# Side-chain swaps in a minibinder against NADH-quinone oxidoreductase subunit E

The target was the E subunit of NADH-quinone oxidoreductase from Bacteroidota, or possibly one domain of it.

Target sequence: MLEKKEITICLGSSCFARGNKRTVQVIQKFIKDHKLDDYVFFHGGHCFGHCEKAPILKVDKRIYEHVDYLNVIDILSDEFDGYY

Starting binder sequence: SGFKAYLEELAEEDPEAHEKIMKLLDKLFEEHIDNISPVMELFRAMYIARKLGGDVEKLIEAVKKMQEEVPEEPEELFEELIEKFKKLAEEAAQ

Predicted complex (target, then binder):
């Protein structure tokens, strides 16, 4: 039985920059295309004083720094290996 | 790492092709968001194929299908991608 994951993205103080919007769009599209809706809770969150390392992507307790739309698909592919 | 690593290598090897791919991505995000995931997976697969000597003919077929889905892109970019895959096939045959 595959476990449900919680994904939190923290975009820092510039959440509507073009690259940050694209990162969110890639995450959402990945979840939809691989039919992961039942296995993922994806939402925004706070950087808690780590804005210089933003965007931060947290998958359960694993933290990824300087996430952008170019590297996020590699992260998601590794995290959901075996789910699709 | 897959997709981003491929783009970084391409920026050094063929800066002109890199710029065209980035413009394609910009257009896909602005006008054709439903097509973005297949394109990103294609470029990730290209990276893996380059490392492992993968099946270039399937990659060429995927580029042609992508061209049908985004017909307003410069025809030149898709032709360049196809030619690069053909060169990879020729090099793998040696």
């Amino acid at each position: 039985m595959l476990e449900k994951k919680e994904i939190t993205i923290c975009l820092g103080s510039s959440c509507f920059a073009r690259g940050n919007k694209r990162t969110v769009q890639v995450i959402q599209k990945f979840i939809k295309d691989h039919k992961l809706d039942d296995y993922v809770f994806f939402h925004g969150g706070h950087c808690f004083g780590h804005c210089e390392k933003a965007p931060i992507l947290k998958v359960d307790k694993r933290i990824y720094e300087h996430v952008d739309y170019l590297n996020v698909i590699d992260i998601l592919s590794d995290e959901f290996d075996g789910y699709y | 790492s897959g997709f981003k690593a491929y783009l970084e290598e391409l920026a050094e090897e063929d800066p002109e092709a890199h710029e065209k791919i980035m413009k394609l991505l910009d257009k896909l995000f602005e006008e054709h968001i439903d097509n973005i995931s297949p394109v990103m997976e294609l470029f990730r697969a290209m990276y893996i194929a380059r490392k492992l000597g993968g099946d270039v003919e399937k990659l060429i077929e995927a580029v042609k299908k992508m061209q049908e889905e985004v017909p307003e892109e410069p025809e030149e970019l898709f032709e360049e991608l196809i030619e690069k895959f053909k060169k990879l096939a020729e090099e793998a045959a040696q």

All structures and effects described here were computed by a structure prediction model rather than measured, and real binding may differ.

(1) E75K: predicted binding improved over the baseline, the best design so far, which here was the starting binder. Position 75, in binder helix 5, made no lasting target contact as either glutamate or lysine. Elsewhere, binder R44 gained packing against target I73 and Y84 and a hydrogen bond to Y84, while binder F3 lost its backbone hydrogen bond to target D74. Any benefit of the charge reversal was presumably indirect. E75K was carried forward.

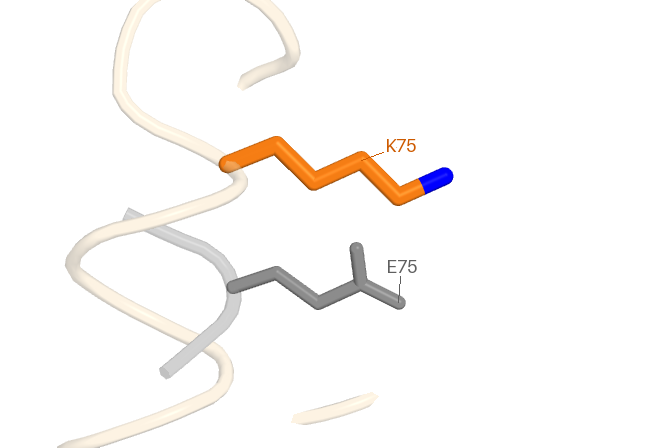
E75K, with the old binder laid onto the new pose and no target residue near enough to draw; close-ups show the old side chain in gray, the new in orange and target residues in blue. In every panel, a dashed line is a polar contact in that particular model; only those that persist from model to model count as bonds in the text.

(2) Where R44W was made, the binder's predicted affinity fell sharply. In the baseline, R44 of binder helix 3 lay against target I73 and Y84 and hydrogen-bonded to Y84. The mutant could not be placed reliably on the target. A rigid, bulky indole probably could not reproduce the flexible reach and charged tip of arginine, which was retained.

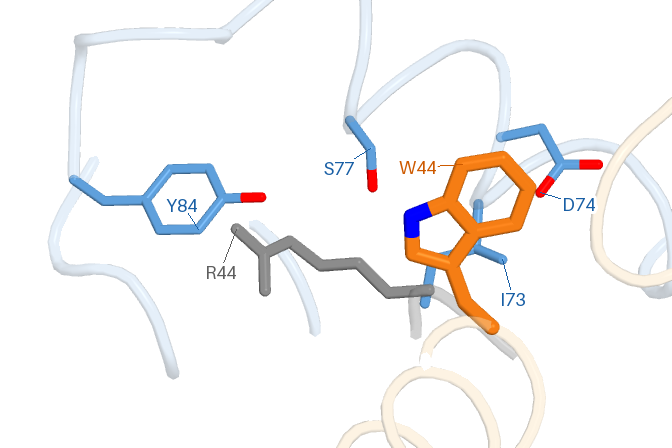
R44W, shown with target I73, D74, S77 and Y84.

(3) With F29Y, computed binding came out far weaker than for the baseline. F29, in binder helix 2, had rested against target R22, V26 and Y69, and the mutant had no well-defined binding mode. Tyrosine adds only a hydroxyl, which suggests that this site had little tolerance for extra length or polarity at the ring's tip. The swap was dropped.

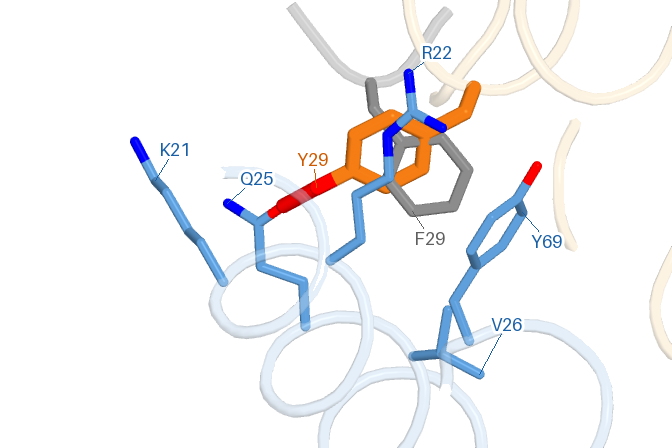
F29Y, shown with target K21, R22, Q25, V26 and Y69.

(4) F43R: modelled binding deteriorated greatly versus the baseline. F43 of binder helix 3 had made a nonpolar contact with target I73, whereas the mutant's position on the target was uncertain. A charge beside isoleucine may have been unfavorable, or losing the ring may have disturbed the binder's own packing. F43 was kept.

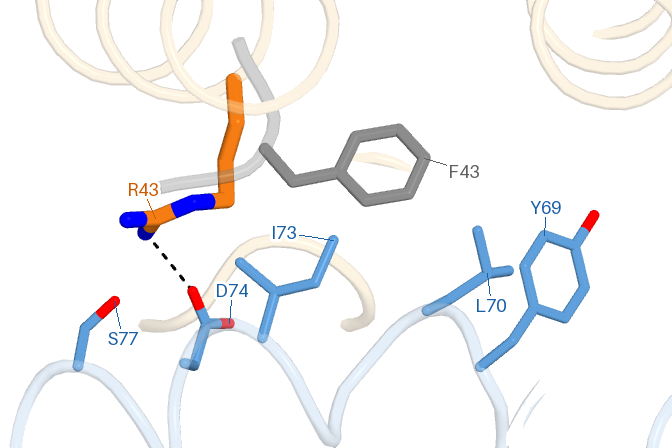
F43R, shown with target Y69, L70, I73, D74 and S77.

(5) Where F29L was made, expected affinity dropped steeply. The baseline's ring contacts with target R22, V26 and Y69 gave way to a complex too uncertain to interpret. Leucine is nonpolar but smaller and branched, so hydrophobicity alone seemed insufficient without the broad, flat face of phenylalanine. The baseline was unchanged.

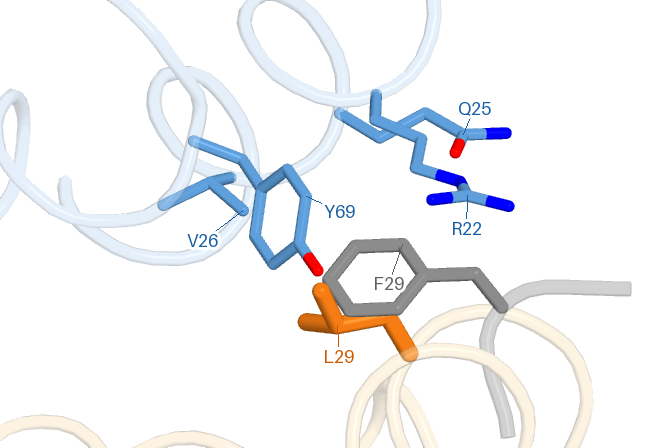
F29L, shown with target R22, Q25, V26 and Y69.

(6) With D26E, predicted binding came out much weaker than for the baseline. D26 of binder helix 2 had formed a salt bridge with target R22, and no dependable arrangement emerged for the mutant. Glutamate keeps the charge but carries it one methylene farther out, so the placement of the carboxylate appeared to matter. The swap was not kept.

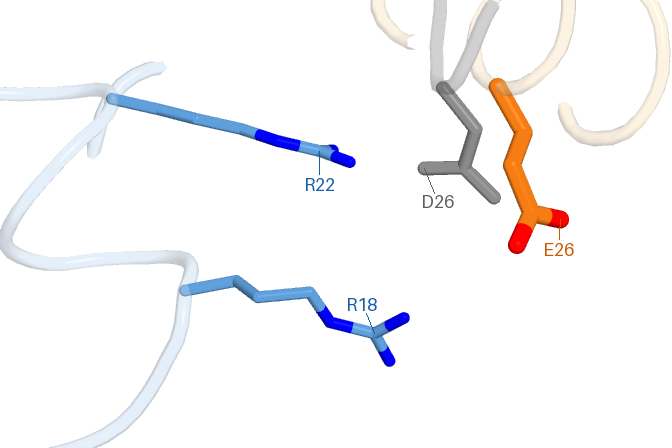
D26E laid onto the earlier design's pose, with target R18 and R22.

(7) D26Y: computed binding deteriorated severely versus the baseline. The swap removed the acidic partner of target R22, and the mutant could not be docked with confidence. Tyrosine can stack against arginine, but that apparently did not substitute for a short, charged side chain here. D26 was retained.

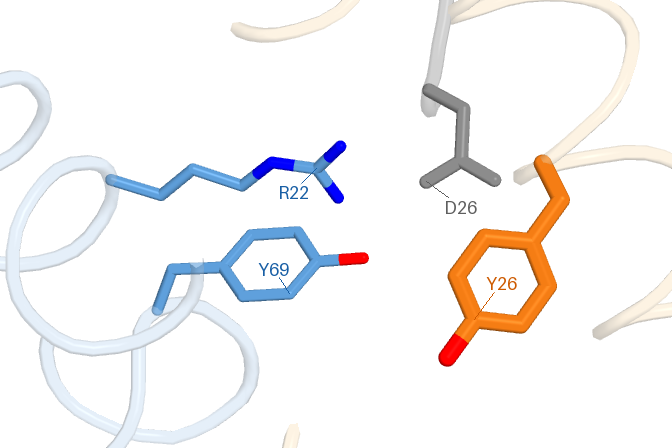
D26Y laid onto the earlier design's pose, with target R22 and Y69.

(8) Where D26L was made, modelled affinity fell far below the baseline's. Leucine resembles aspartate in shape but cannot form a salt bridge with target R22, and again no reliable complex resulted. Together, the swaps at binder position 26 suggested a need for both negative charge and short reach. Aspartate stayed.

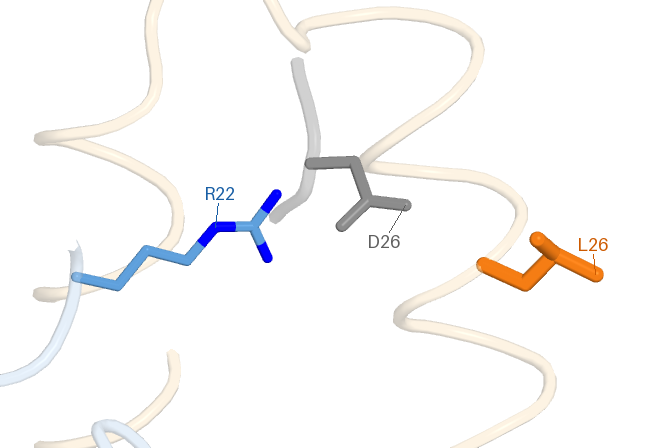
D26L laid onto the earlier design's pose, with target R22.

(9) With S37V, predicted binding came out far stronger than for the baseline. S37 of binder helix 3 had hydrogen-bonded to target D33, whereas valine packed against target K29 and F30. Binder F3 gained contact with target I73, and binder F3 and K4 gained backbone hydrogen bonds to target D74. Meanwhile, binder M40 left target K29 and F30, and binder F43 left target I73. The aromatic ring and the lysine's aliphatic stem probably suited a small nonpolar group better than a hydroxyl. S37V joined E75K in the baseline.

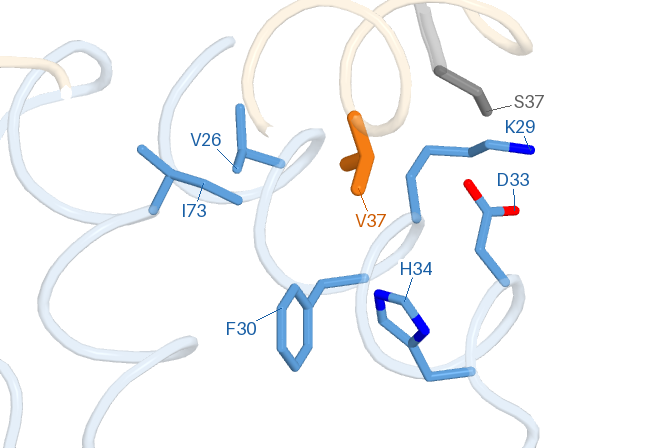
S37V, shown with target V26, K29, F30, D33, H34 and I73.

(10) E41L: expected binding held steady versus the baseline. E41 of binder helix 3 had hydrogen-bonded to target H34 and leaned on target I73. Leucine kept only the I73 contact, and binder V37 now reached that residue too. The hydrogen bond thus seemed dispensable, or was offset by nonpolar packing. The swap was not adopted.

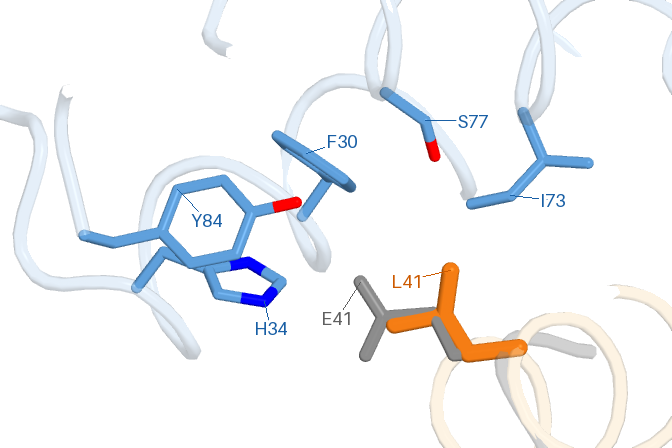
E41L, shown with target F30, H34, I73, S77 and Y84.

(11) Where P38K was made, predicted affinity was essentially preserved. Both proline and lysine at this position in binder helix 3 only grazed target D33. No salt bridge formed despite the opposite charges, consistent with a site at the edge of the interface. P38 remained.

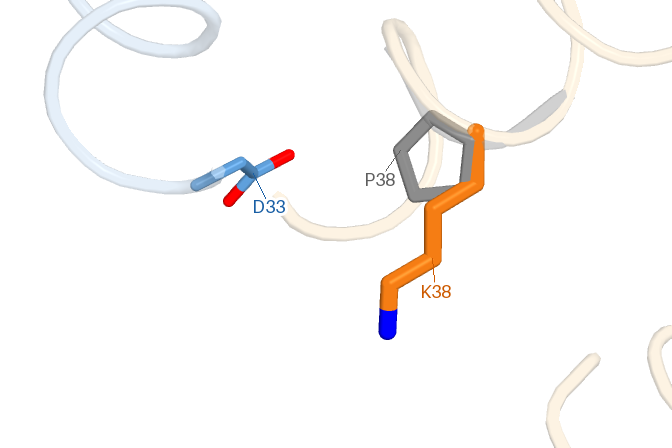
P38K, shown with target D33.

(12) With F29Y, now on the baseline containing V37, computed binding came out weaker. Binder F29 had contacted target R22, Q25, V26 and Y69. Tyrosine kept R22 and Q25 and hydrogen-bonded to Q25, but lost V26 and Y69. Binder M40 shifted from target V26 to Y69 and L70, while binder K4 and I33 lost target L70 and Q25, respectively. The new hydrogen bond apparently did not repay the disrupted packing, and the swap was dropped. The penalty was milder than in mutant 3, perhaps because V37 helped hold the binder in place.

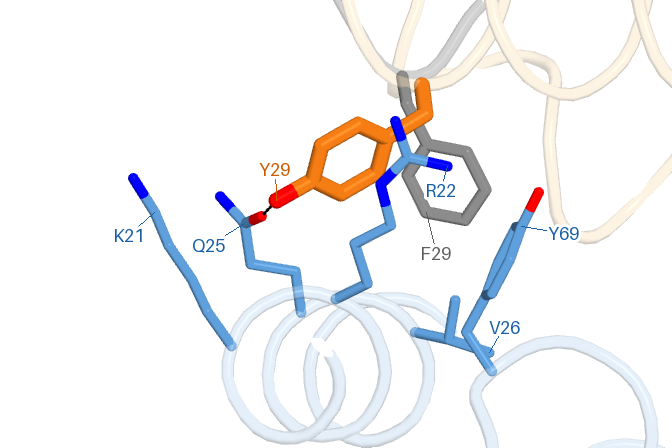
F29Y, shown with target K21, R22, Q25, V26 and Y69.

(13) L59V: modelled binding held about level with the baseline. Neither side chain at this position in binder helix 4 engaged the target consistently, and the smaller residue appeared to be tolerated. L59 was kept.

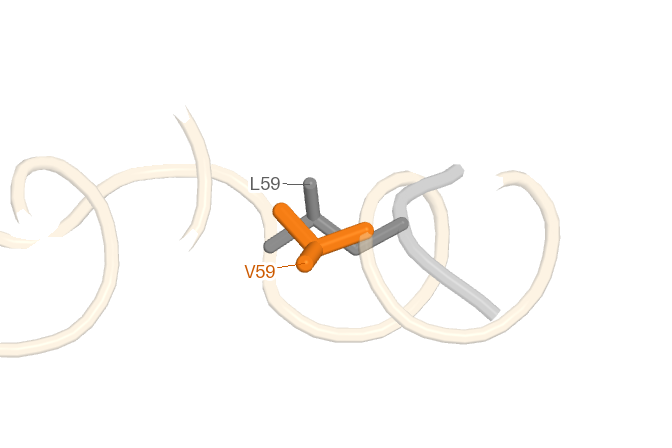
L59V, with no target residue near enough to draw.

(14) Where P38I was made, expected affinity stayed about the same. Isoleucine, like proline, merely brushed target D33, although binder I36 gained contact with target K29. Since cyclic, charged and branched nonpolar residues fared alike, binder position 38 seemed to contribute little. The baseline was unchanged.

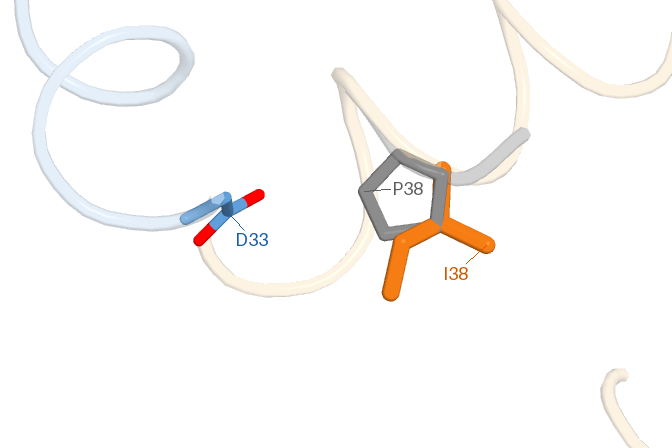
P38I, shown with target D33.

(15) With R44H, predicted binding came out weaker than for the baseline. In this baseline, binder R44 formed salt bridges with target D74 and D78 and touched target S77. Histidine contacted D74 and S77 and hydrogen-bonded to D74, but made neither salt bridge. Binder M40 also lost target V26. Being shorter and mostly neutral, histidine was probably a poorer match for the paired aspartates, and it was not adopted.

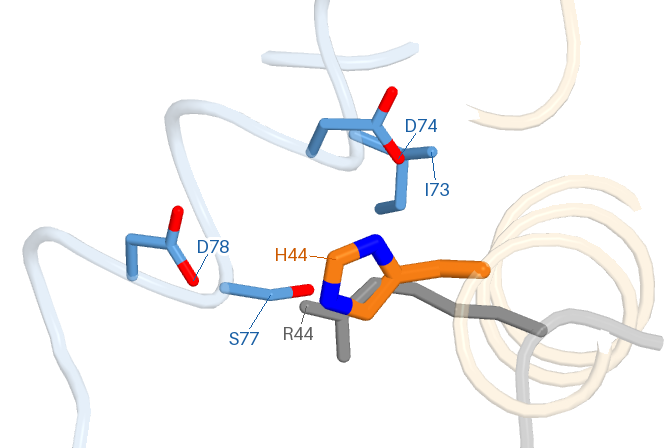
R44H, shown with target I73, D74, S77 and D78.

(16) V63A: computed binding improved over the baseline. Position 63, in binder helix 4, had no persistent target contact before or after, so the contacts did not explain the result. A change in packing among the binder's own helices was one possibility. V63A was carried forward.

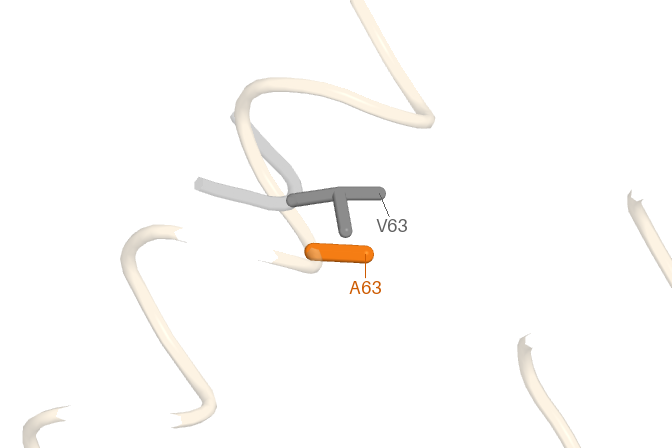
V63A, with no target residue near enough to draw.

(17) Where R44M was made, modelled affinity declined. The salt bridges to target D74 and D78 were replaced by glancing contact with target D74 and S77. Binder E41 lost target I73, while binder I36 gained target K29. Methionine is long and flexible but uncharged, so this result, with those for tryptophan and histidine, pointed to the importance of arginine's charged tip. R44 was retained.

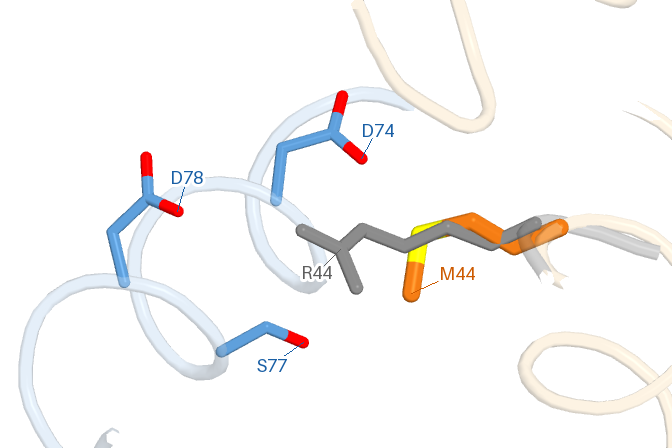
R44M, shown with target D74, S77 and D78.

(18) With E41G, expected binding came out weaker than for the baseline. Glycine lost both the hydrogen bond to target H34 and the packing against target I73. Because leucine had been tolerated without that hydrogen bond, the likelier causes were the missing packing and glycine's tendency to destabilize a helix. E41 was kept.

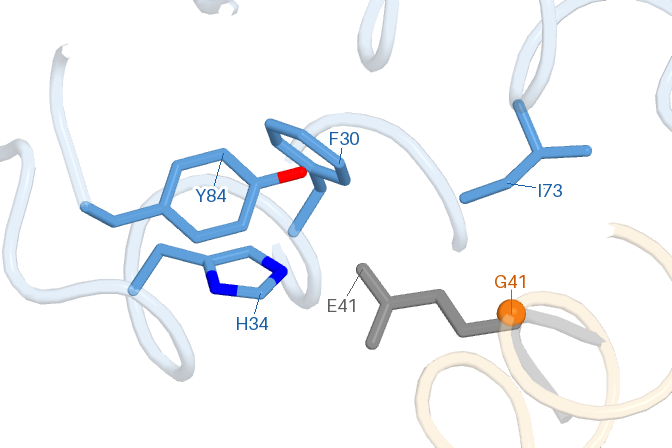
E41G, shown with target F30, H34, I73 and Y84.

(19) F29S: predicted binding deteriorated versus the baseline. Serine still touched target R22 and Y69 and added a hydrogen bond to R22, but no longer reached target Q25 or V26. Binder D34 gained a backbone hydrogen bond to target K29, and binder I36 and V37 gained target Y69 and V26, respectively. However, binder K4 lost its salt bridge to target D68 and its packing against target L70 and N71. Removing the ring seemed to shift the binder at the expense of helix 1, and the swap was dropped.

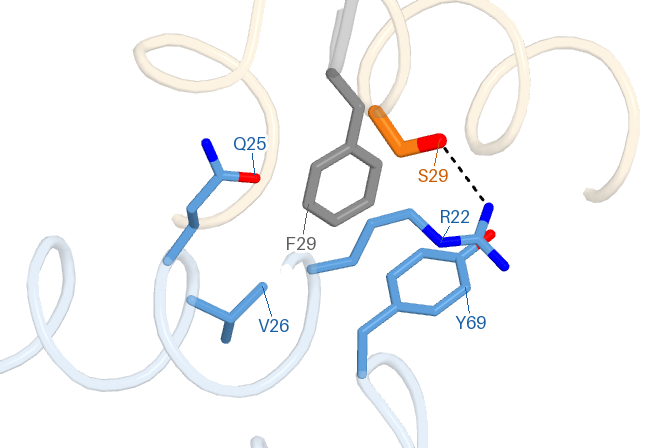
F29S, shown with target R22, Q25, V26 and Y69.

The best design overall combined E75K, S37V and V63A. It was predicted to bind far better than the starting binder, and its interface was modelled with confidence.

Final binder sequence: SGFKAYLEELAEEDPEAHEKIMKLLDKLFEEHIDNIVPVMELFRAMYIARKLGGDVEKLIEAAKKMQEEVPEEPKELFEELIEKFKKLAEEAAQ

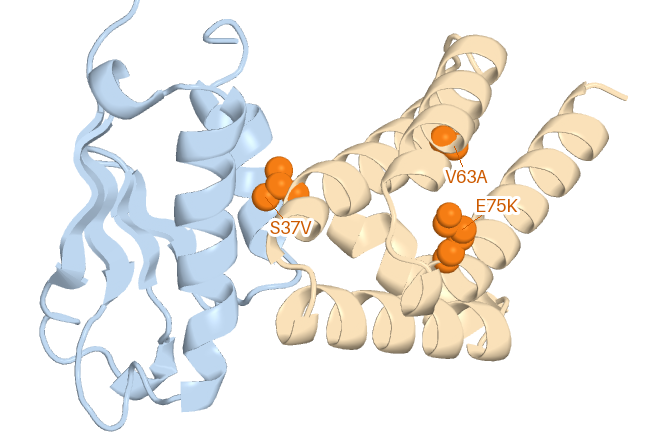
The whole final complex, with the target in pale blue, the binder in pale orange and the side chains that differ from the start as orange spheres.

For this target, the predictions favored nonpolar packing flanked by well-placed charges. Binder position 29 did best with phenylalanine, spanning target R22, Q25, V26 and Y69, and position 37 with valine against target K29 and F30. On the flanks, the favored binder residues were aspartate at 26, paired with target R22, and arginine at 44, paired with target D74 and D78. Binder position 41 accepted glutamate or leucine, both of which reached target I73.

Other modelled contacts were not tested by swaps. Binder F3, L7 and M22 gathered around target L70, binder M40 covered target V26 and I73, and binder I33 lay against target Q25 and K29. Binder K4 and D34 formed salt bridges with target D68 and K29, respectively.

The predictions disfavored lengthening or neutralizing binder D26, shrinking or hydroxylating F29, and replacing R44 with a largely uncharged residue, as well as glycine at 41 and arginine at 43. Binder position 38 was indifferent to the swaps tried, as was 59. Away from the interface, the predictions favored binder K75 and A63, for reasons that direct contacts did not reveal.